A binder for this site on the 8-oxo-dGTP diphosphatase from Bacillota faces a mixed chemical problem. Methionine, proline, leucine and isoleucine side chains offer nonpolar surface to bury, but they lie among charges and backbone groups that need polar partners once water is displaced. The structures and binding outcomes described here all come from prediction, and none has been measured.

The target sequence is: MRMPLPVMAAIIQQGDQVLLCQRKEGALAGKWEFPGGKIENGETPEECLVREIQEELGITIQVGDIFQAVHSHYEHGDFLIIGYLARHVSGEITLRVHSACAWVDCRQLDNYDLADANIPIARSLKEKCNSTRTGVGSDGGTN

The starting design, a 72-residue minibinder, is: SELARLFADIYIKVFQSLKNGDKDYDIFEEELKDLKKEIKNAKFKDKYSKEFKEAMLEAIDLFLEEIKKRKQ

Modelled complex:
């Protein structure tokens, strides 16, 4: 039995929205995910995510703290998905490996057909997003 | 959190060391066992933090099983 392979995922935030990307190919084609990838030799997790997001989406992110880890079991081995909060800094999204991307409100992530390993991350984001809205709107926001 | 950062740092370091052919199995075991103890003793406040804790502990246990196999 092999130890779980670590895979870094970026939870790229813009306000209450996070970026989901739709897989184009492979066993999970059509599923939505938080984008990322595997660490290359000598990289920190943060360096990996900056590189992967630049390669895949053409944008610059700033990587923050770890948000969640999810252990996933597959036929040929186990994966440990490590999700990092991140901010979009600059650039326009260019789809280089994904079929689609969407900025999704943190409360609506369960409307997307997520790859299984990303479901616990999305649930945690929804719960955090709901709890941070306590007391908001006492002034009656417009627009 | 600091504990989650420590987990990722140690897990990834040991993973890459084994992938690169490093055979310091006793050191790796000690590091992972110490990490497991810290995670077990840490207080997790909500349901999703408990899922995080469970994922970390399970990944460490599978890693320790693999190291034991390699030592044989």
């Amino acid at each position: 039995m092999r130890m779980p392979l670590p895979v870094m995922a970026a939870i790229i935030q813009q306000g209450d929205q996070v970026l989901l990307c739709q897989r184009k190919e492979g066993a999970l084609a059509g599923k939505w995910e938080f984008p990322g990838g595997k660490i290359e030799n000598g990289e920190t997790p943060e360096e990996c995510l900056v590189r992967e997001i630049q390669e895949e989406l053409g944008i610059t992110i700033q990587v923050g703290d770890i948000f969640q880890a999810v252990h996933s079991h597959y036929e040929h081995g186990d994966f440990l998905i490590i999700g990092y909060l991140a901010r979009h800094v600059s650039g326009e999204i260019t789809l280089r490996v994904h079929s689609a991307c969407a900025w999704v409100d943190c409360r609506q992530l369960d409307n997307y057909d997520l790859a299984d390993a990303n479901i616990p991350i999305a649930r945690s984001l929804k719960e955090k997003c709901n709890s941070t809205r306590t007391g908001v709107g006492s002034d009656g926001g417009t627009n | 959190s600091e504990l989650a950062r420590l987990f990722a740092d140690i897990y990834i370091k040991v993973f890459q060391s084994l992938k690169n052919g490093d055979k310091d199995y006793d050191i790796f075991e000690e590091e992972l066992k110490d990490l497991k103890k810290e995670i077990k003793n840490a207080k997790f406040k909500d349901k999703y933090s408990k899922e995080f804790k469970e994922a970390m502990l399970e990944a460490i246990d599978l890693f320790l099983e693999e190291i034991k196999k390699r030592k044989q």

The binder engages mainly through its first and third helices. In the first, Tyr11, Ile12 and Phe15 gather around the target's Pro6, while in the third, Phe52 lies along the target's strand from Ile66 to Ala69. Each candidate is built from, and compared with, the best design so far, called the parent sequence. Substitutions always refer to the binder.

Owing to Glu51 to Leu, Leu62 to Ile and Glu66 to Ser, the first candidate's complex is predicted to weaken. All three lie in the third helix. Position 51 remains marginal, Ile62 keeps the target's Pro4 but trades Met1 for His71, and the short Ser66 only grazes the Met3 that glutamate rested against. Thinner coverage of the target's N-terminus may explain the loss, and the parent sequence stays.

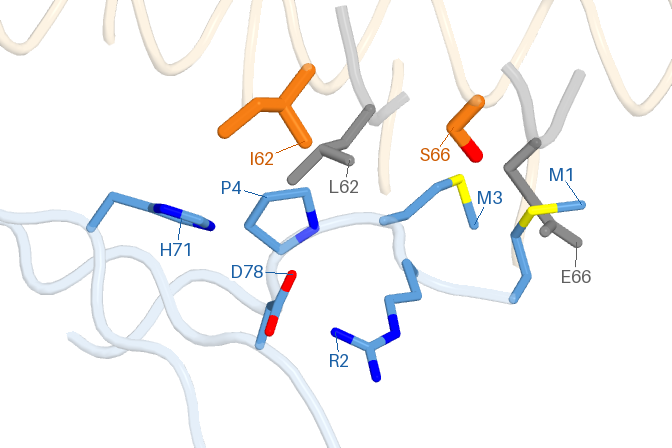
Leu62 to Ile and Glu66 to Ser near the target's Met1, Met3, Pro4 and His71, with old side chains gray, new ones orange and target residues blue. The close-ups each come from a single predicted structure, whose polar contacts are dashed; a bond that most other predictions lack is treated as absent in the text.

If the binder undergoes Tyr11 to His, Glu51 to Ala and Phe63 to Trp, its complex is expected to form far less readily. His11 preserves the hydrogen bond to the target's Pro4 backbone but loses Pro6, and Ala51 has no steady partner. Trp63 adds contact with Pro4, yet the binder's Arg5 loses its salt bridge to Asp65 and its Glu58 no longer hydrogen-bonds to His71. Changes so widespread suggest a shifted fit, and the candidate is dropped.

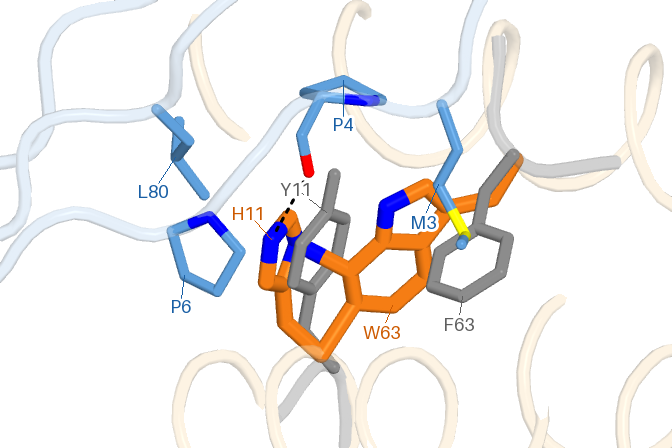
Tyr11 to His and Phe63 to Trp beside the target's Met3, Pro4, Pro6 and Leu80.

Predicted binding after Tyr11 to Trp, Leu18 to Phe and Leu62 to His is sharply reduced. Phe18 reaches the target's Met1, and His62 makes hydrogen bonds to His71 and Asp78. However, Trp11 lacks tyrosine's bond to the Pro4 backbone, and the binder's Ile12 comes off Pro6. The new polar contacts apparently cannot pay for this disturbance, so nothing is kept.

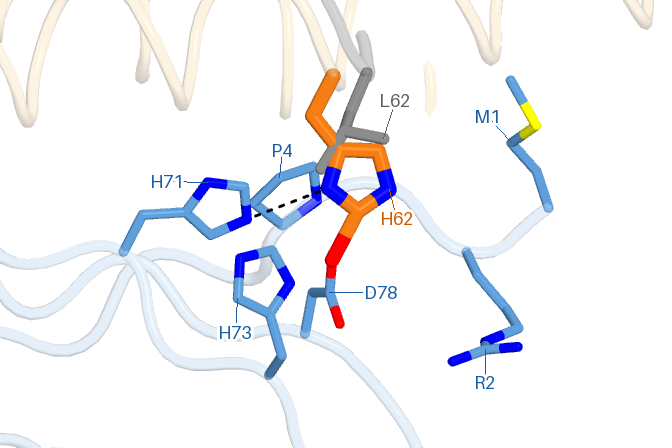
Leu62 to His among the target's Met1, Pro4, His71 and Asp78.

In silico, Lys69 to Ser should not appreciably alter affinity. This lysine, near the end of the third helix, only brushes the target's Met1, so there is little to lose when serine withdraws. The binder's Glu66 picks up Met1 and the Arg2 backbone, but the parent sequence stands.

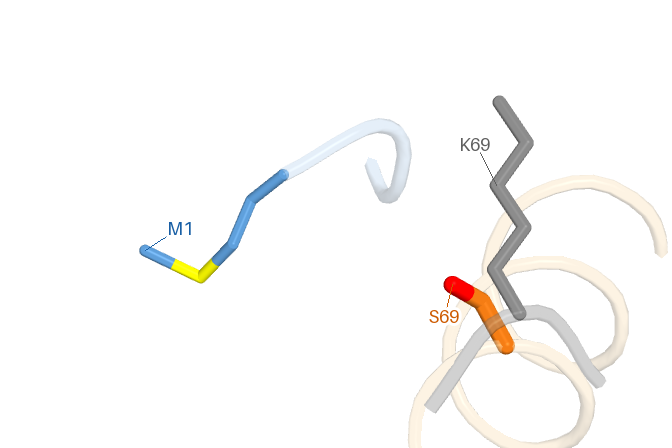
Lys69 to Ser near the target's Met1.

With Tyr11 to Phe, Ile12 to Leu and Phe15 to Tyr, the modelled complex weakens greatly. Lacking a hydroxyl, Phe11 cannot bond to the target's Pro4 backbone, and it also leaves Pro6. Leu12 exchanges Ile39 for Pro45, while Tyr15 keeps phenylalanine's partners. Position 11 is the likeliest culprit in this rejected candidate, although it has not changed alone.

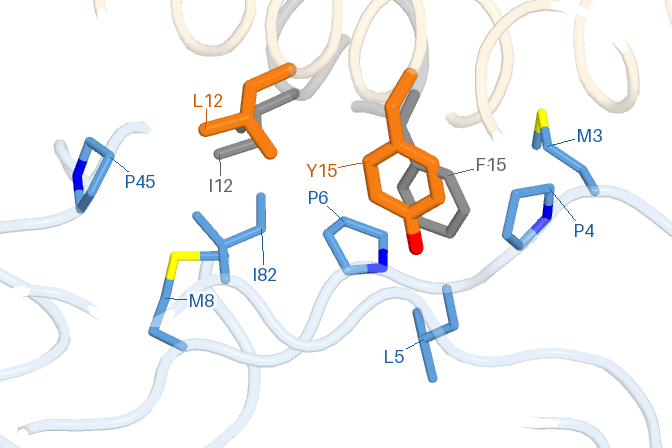
Ile12 to Leu and Phe15 to Tyr around the target's Met3, Leu5, Pro6, Met8 and Pro45.

Given Asn20 to Tyr, Phe63 to Leu and Glu66 to Trp, the complex is predicted to form less readily. Tyr20 settles against the target's Asn41, Leu63 still meets Met3, and Trp66 covers both Arg2 and Met3. These contacts do not explain the decline, and the parent sequence remains.

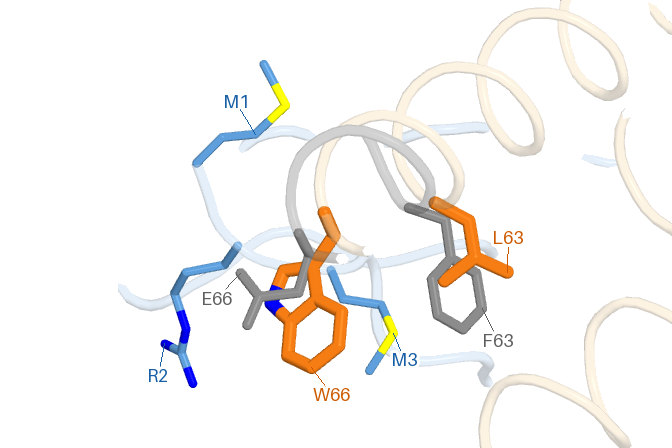
Glu66 to Trp and Phe63 to Leu beside the target's Met1, Arg2 and Met3.

Computed binding after Glu58 to Gln is essentially unchanged. Midway along the third helix, either side chain rests on the target's His71 and hydrogen-bonds to it, which suggests that the charge is dispensable. With no gain, Glu58 stays.

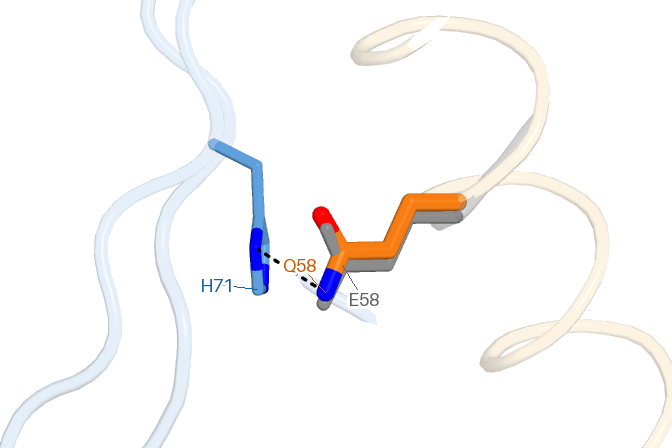
Glu58 to Gln next to the target's His71.

In silico, Phe15 to Leu, Glu51 to Tyr and Ala59 to Gly should lower affinity substantially. Leu15 no longer reaches the target's Leu5, and Gly59 gives up Leu80; glycine also tends to destabilize a helix. Tyr51 gains Gln68, and the binder's Lys47 pairs with Glu127, but the lost nonpolar packing seems to matter more. The candidate is set aside.

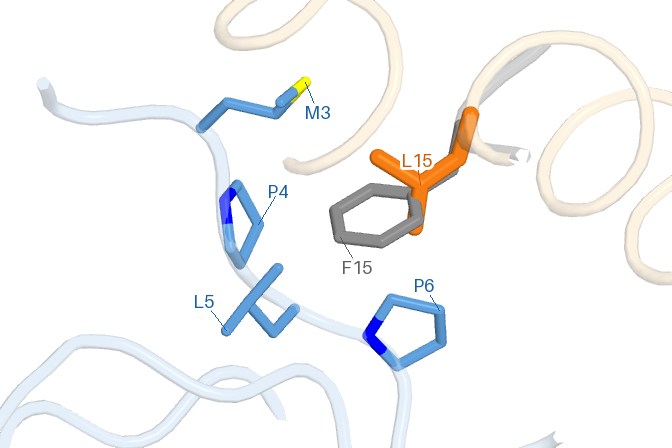
Phe15 to Leu against the target's Met3, Pro4, Leu5 and Pro6.

With Lys69 to Arg, the predicted complex holds about as before. Arginine lies against the target's Arg2, but this brings two positive charges together, and the effects may cancel. The parent sequence keeps its lysine.

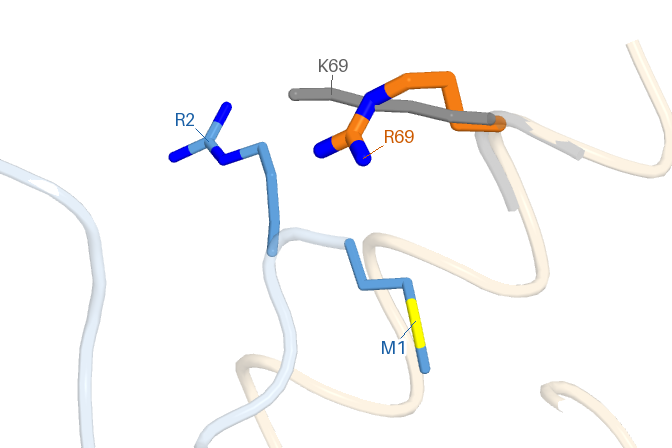
Lys69 to Arg near the target's Met1 and Arg2.

If the binder undergoes Ala4 to Ile, Phe63 to Tyr and Arg70 to Tyr, its complex is expected to form much less readily. Ile4 still meets the target's Ile66, and Tyr70 remains peripheral. Tyr63 extends to Pro4, while the binder's Phe15 loses Met3. The added hydroxyl may crowd this nonpolar cluster, and none of these substitutions is retained.

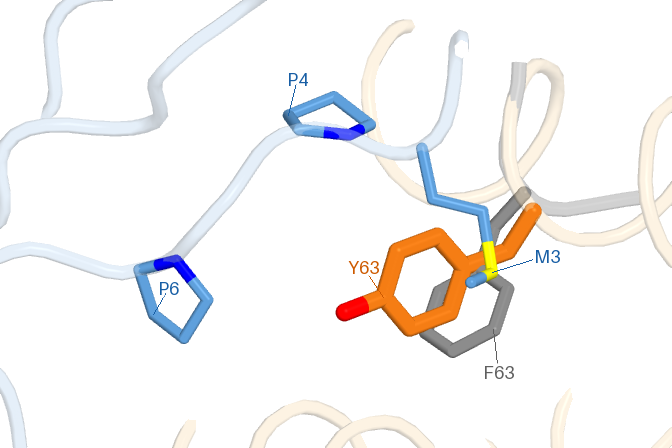
Phe63 to Tyr beside the target's Met3, Pro4 and Pro6.

Predicted binding after Ile12 to Thr is improved. Threonine is branched like isoleucine but smaller, and it keeps the target's Pro6 and Ile39 while releasing Met8. Nearby, the binder's Ala8 now meets Ile82 and its Gln16 meets Ile39. Less bulk plausibly lets the first helix sit closer, even though its Asp9 approaches the like-charged Glu46. This candidate becomes the parent sequence.

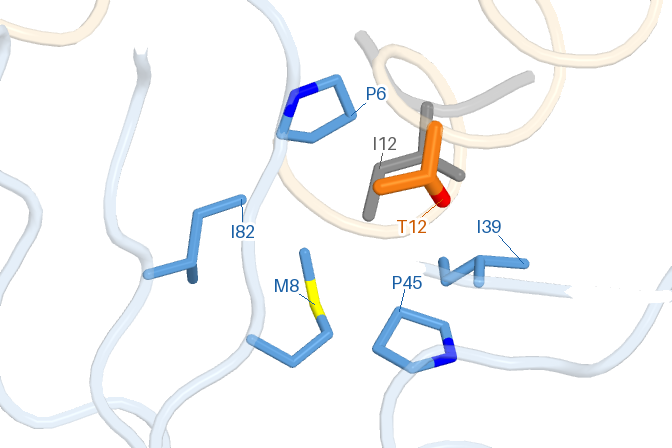
Ile12 to Thr among the target's Pro6, Met8, Ile39, Pro45 and Ile82.

In silico, Lys19 to Met should leave affinity about the same. Both residues can lay a long, flexible chain from the first helix against the target's Met1, so the charged tip appears unimportant. Lys19 stays.

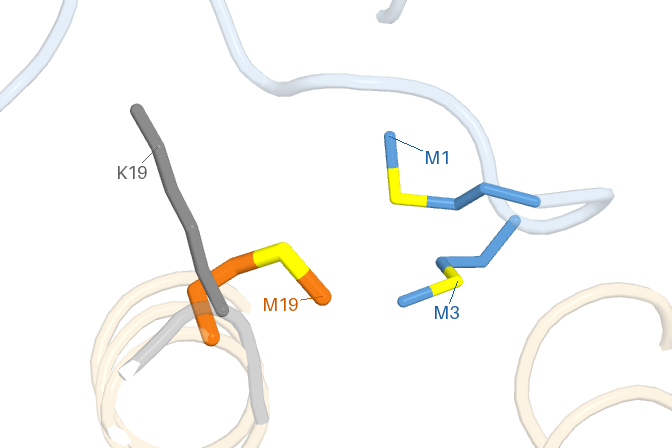
Lys19 to Met near the target's Met1 and Met3.

Owing to Asp46 to Ser, Ala55 to Val and Lys69 to Glu, the modelled complex strengthens. Loop position 46 has no steady contact either way. Val55 presses on the target's Ala69 and Val70, where alanine hardly reached the strand, and Glu69 turns repulsion from Arg2 into a salt bridge. Both are plausible contributors, but their shares cannot be separated. All three enter the parent sequence.

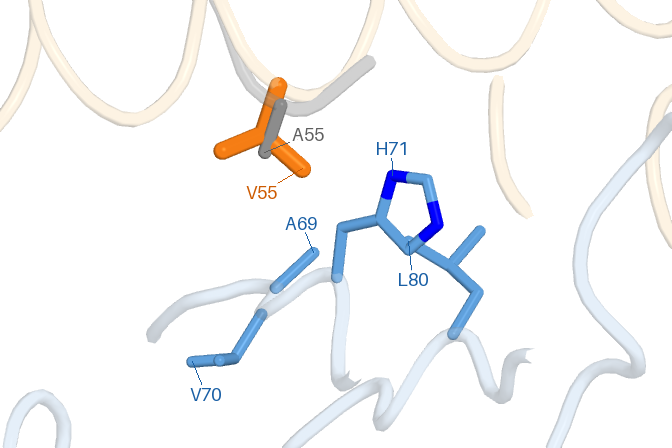
Ala55 to Val facing the target's Ala69, Val70, His71 and Leu80.

After Tyr48 to Val, the complex is expected to form about as readily. At the start of the third helix, valine keeps the target's Ser124 but surrenders packing on Phe67 and Gln68, along with a hydrogen bond to the Phe67 backbone. Those contacts seem to contribute little overall, though the parent sequence retains tyrosine.

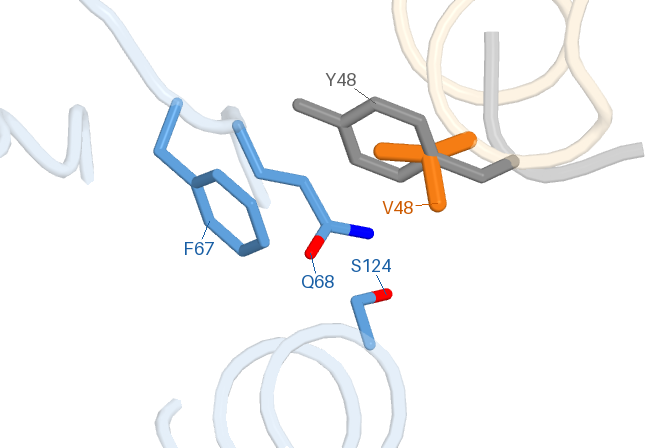
Tyr48 to Val near the target's Phe67, Gln68 and Ser124.

Computed binding after Ala59 to Tyr is greatly reduced. Where alanine lightly touches the target's Met3, Pro4 and Leu80, tyrosine packs against them and hydrogen-bonds to His71. Meanwhile, the binder's Phe52 loses Phe67 and its Val55 loses Ala69. The ring probably wedges the third helix away from the strand, so that local gains cost contacts elsewhere. Ala59 is kept.

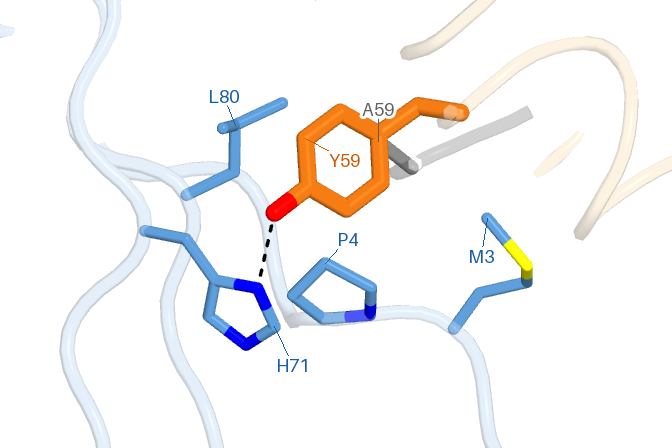
Ala59 to Tyr among the target's Met3, Pro4, His71 and Leu80.

In silico, Ala4 to Val should make little difference to affinity. Either residue, early in the first helix, rests on the target's Ile66. The binder's Ser1 and Gln16 lose hydrogen bonds at no evident cost, and the parent sequence is unchanged.

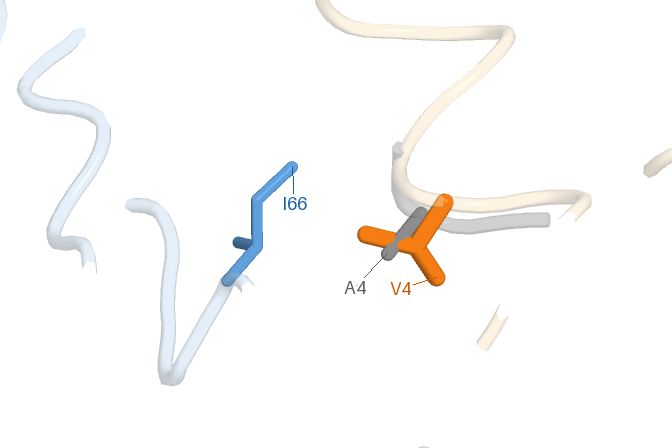
Ala4 to Val against the target's Ile66.

With Gln16 to Leu, Tyr48 to Val and Phe52 to Leu, the predicted complex strengthens. Leu16 trades a hydrogen bond to the target's Ile39 backbone for packing that spans Ile39 and Glu40. Leu52 releases Phe67, which Val48 touches, and both residues hydrogen-bond through their backbones to Gln68. The binder's Glu51 also bonds to Gln68, and its Lys47 pairs with Glu127. Smaller side chains may let this helix settle against the strand, although Val48 alone brought no gain. All three are carried forward.

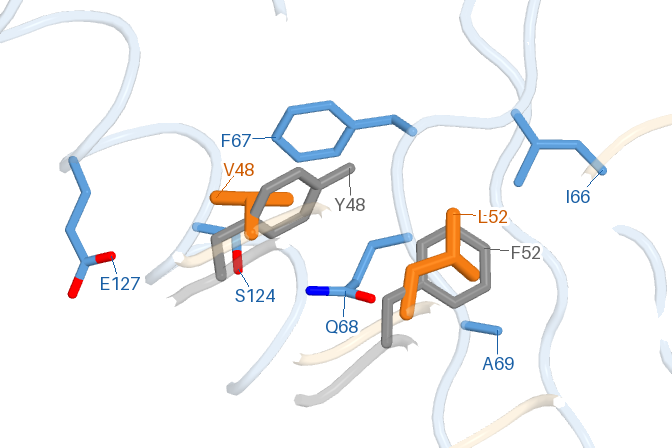
Phe52 to Leu and Tyr48 to Val beside the target's Ile66 to Ala69, Ser124 and Glu127.

This candidate is the best overall, with a confidently modelled interface and far better predicted binding than the start. It carries Thr12, Leu16, Ser46, Val48, Leu52, Val55 and Glu69, and its sequence is: SELARLFADIYTKVFLSLKNGDKDYDIFEEELKDLKKEIKNAKFKSKVSKELKEVMLEAIDLFLEEIKERKQ

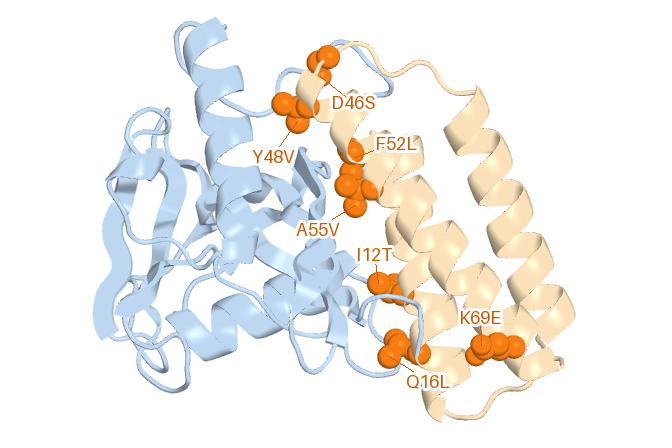
The whole final complex, with the target pale blue, the binder pale orange and side chains that differ from the start shown as orange spheres.

The predictions favor a binder that wraps the target's Met3 to Pro6 segment with Tyr11, Phe15, Leu62 and Phe63. Tyrosine suits position 11 by combining packing on Pro6 with a hydrogen bond to the Pro4 backbone. Every candidate altering these positions fares worse, though always with other substitutions present. Position 12 favors the compact threonine over isoleucine, and position 59 favors alanine facing Leu80.

Along the target's Ile66 to Val70 strand, the models prefer moderate aliphatic residues, Val48, Leu52 and Val55, with Leu16 covering Ile39 from the other helix, though these gains come in groups. At the rim, they support complementary polar partners: binder Arg5 for Asp65, Lys47 for Glu127, Glu69 for Arg2, and glutamate or glutamine at 58 for His71. Positions 4 and 19 tolerate modest change. What to avoid is stripping nonpolar cover from the target's N-terminal segment, or forcing a large ring into a tight position such as 59, however many new contacts it appears to offer.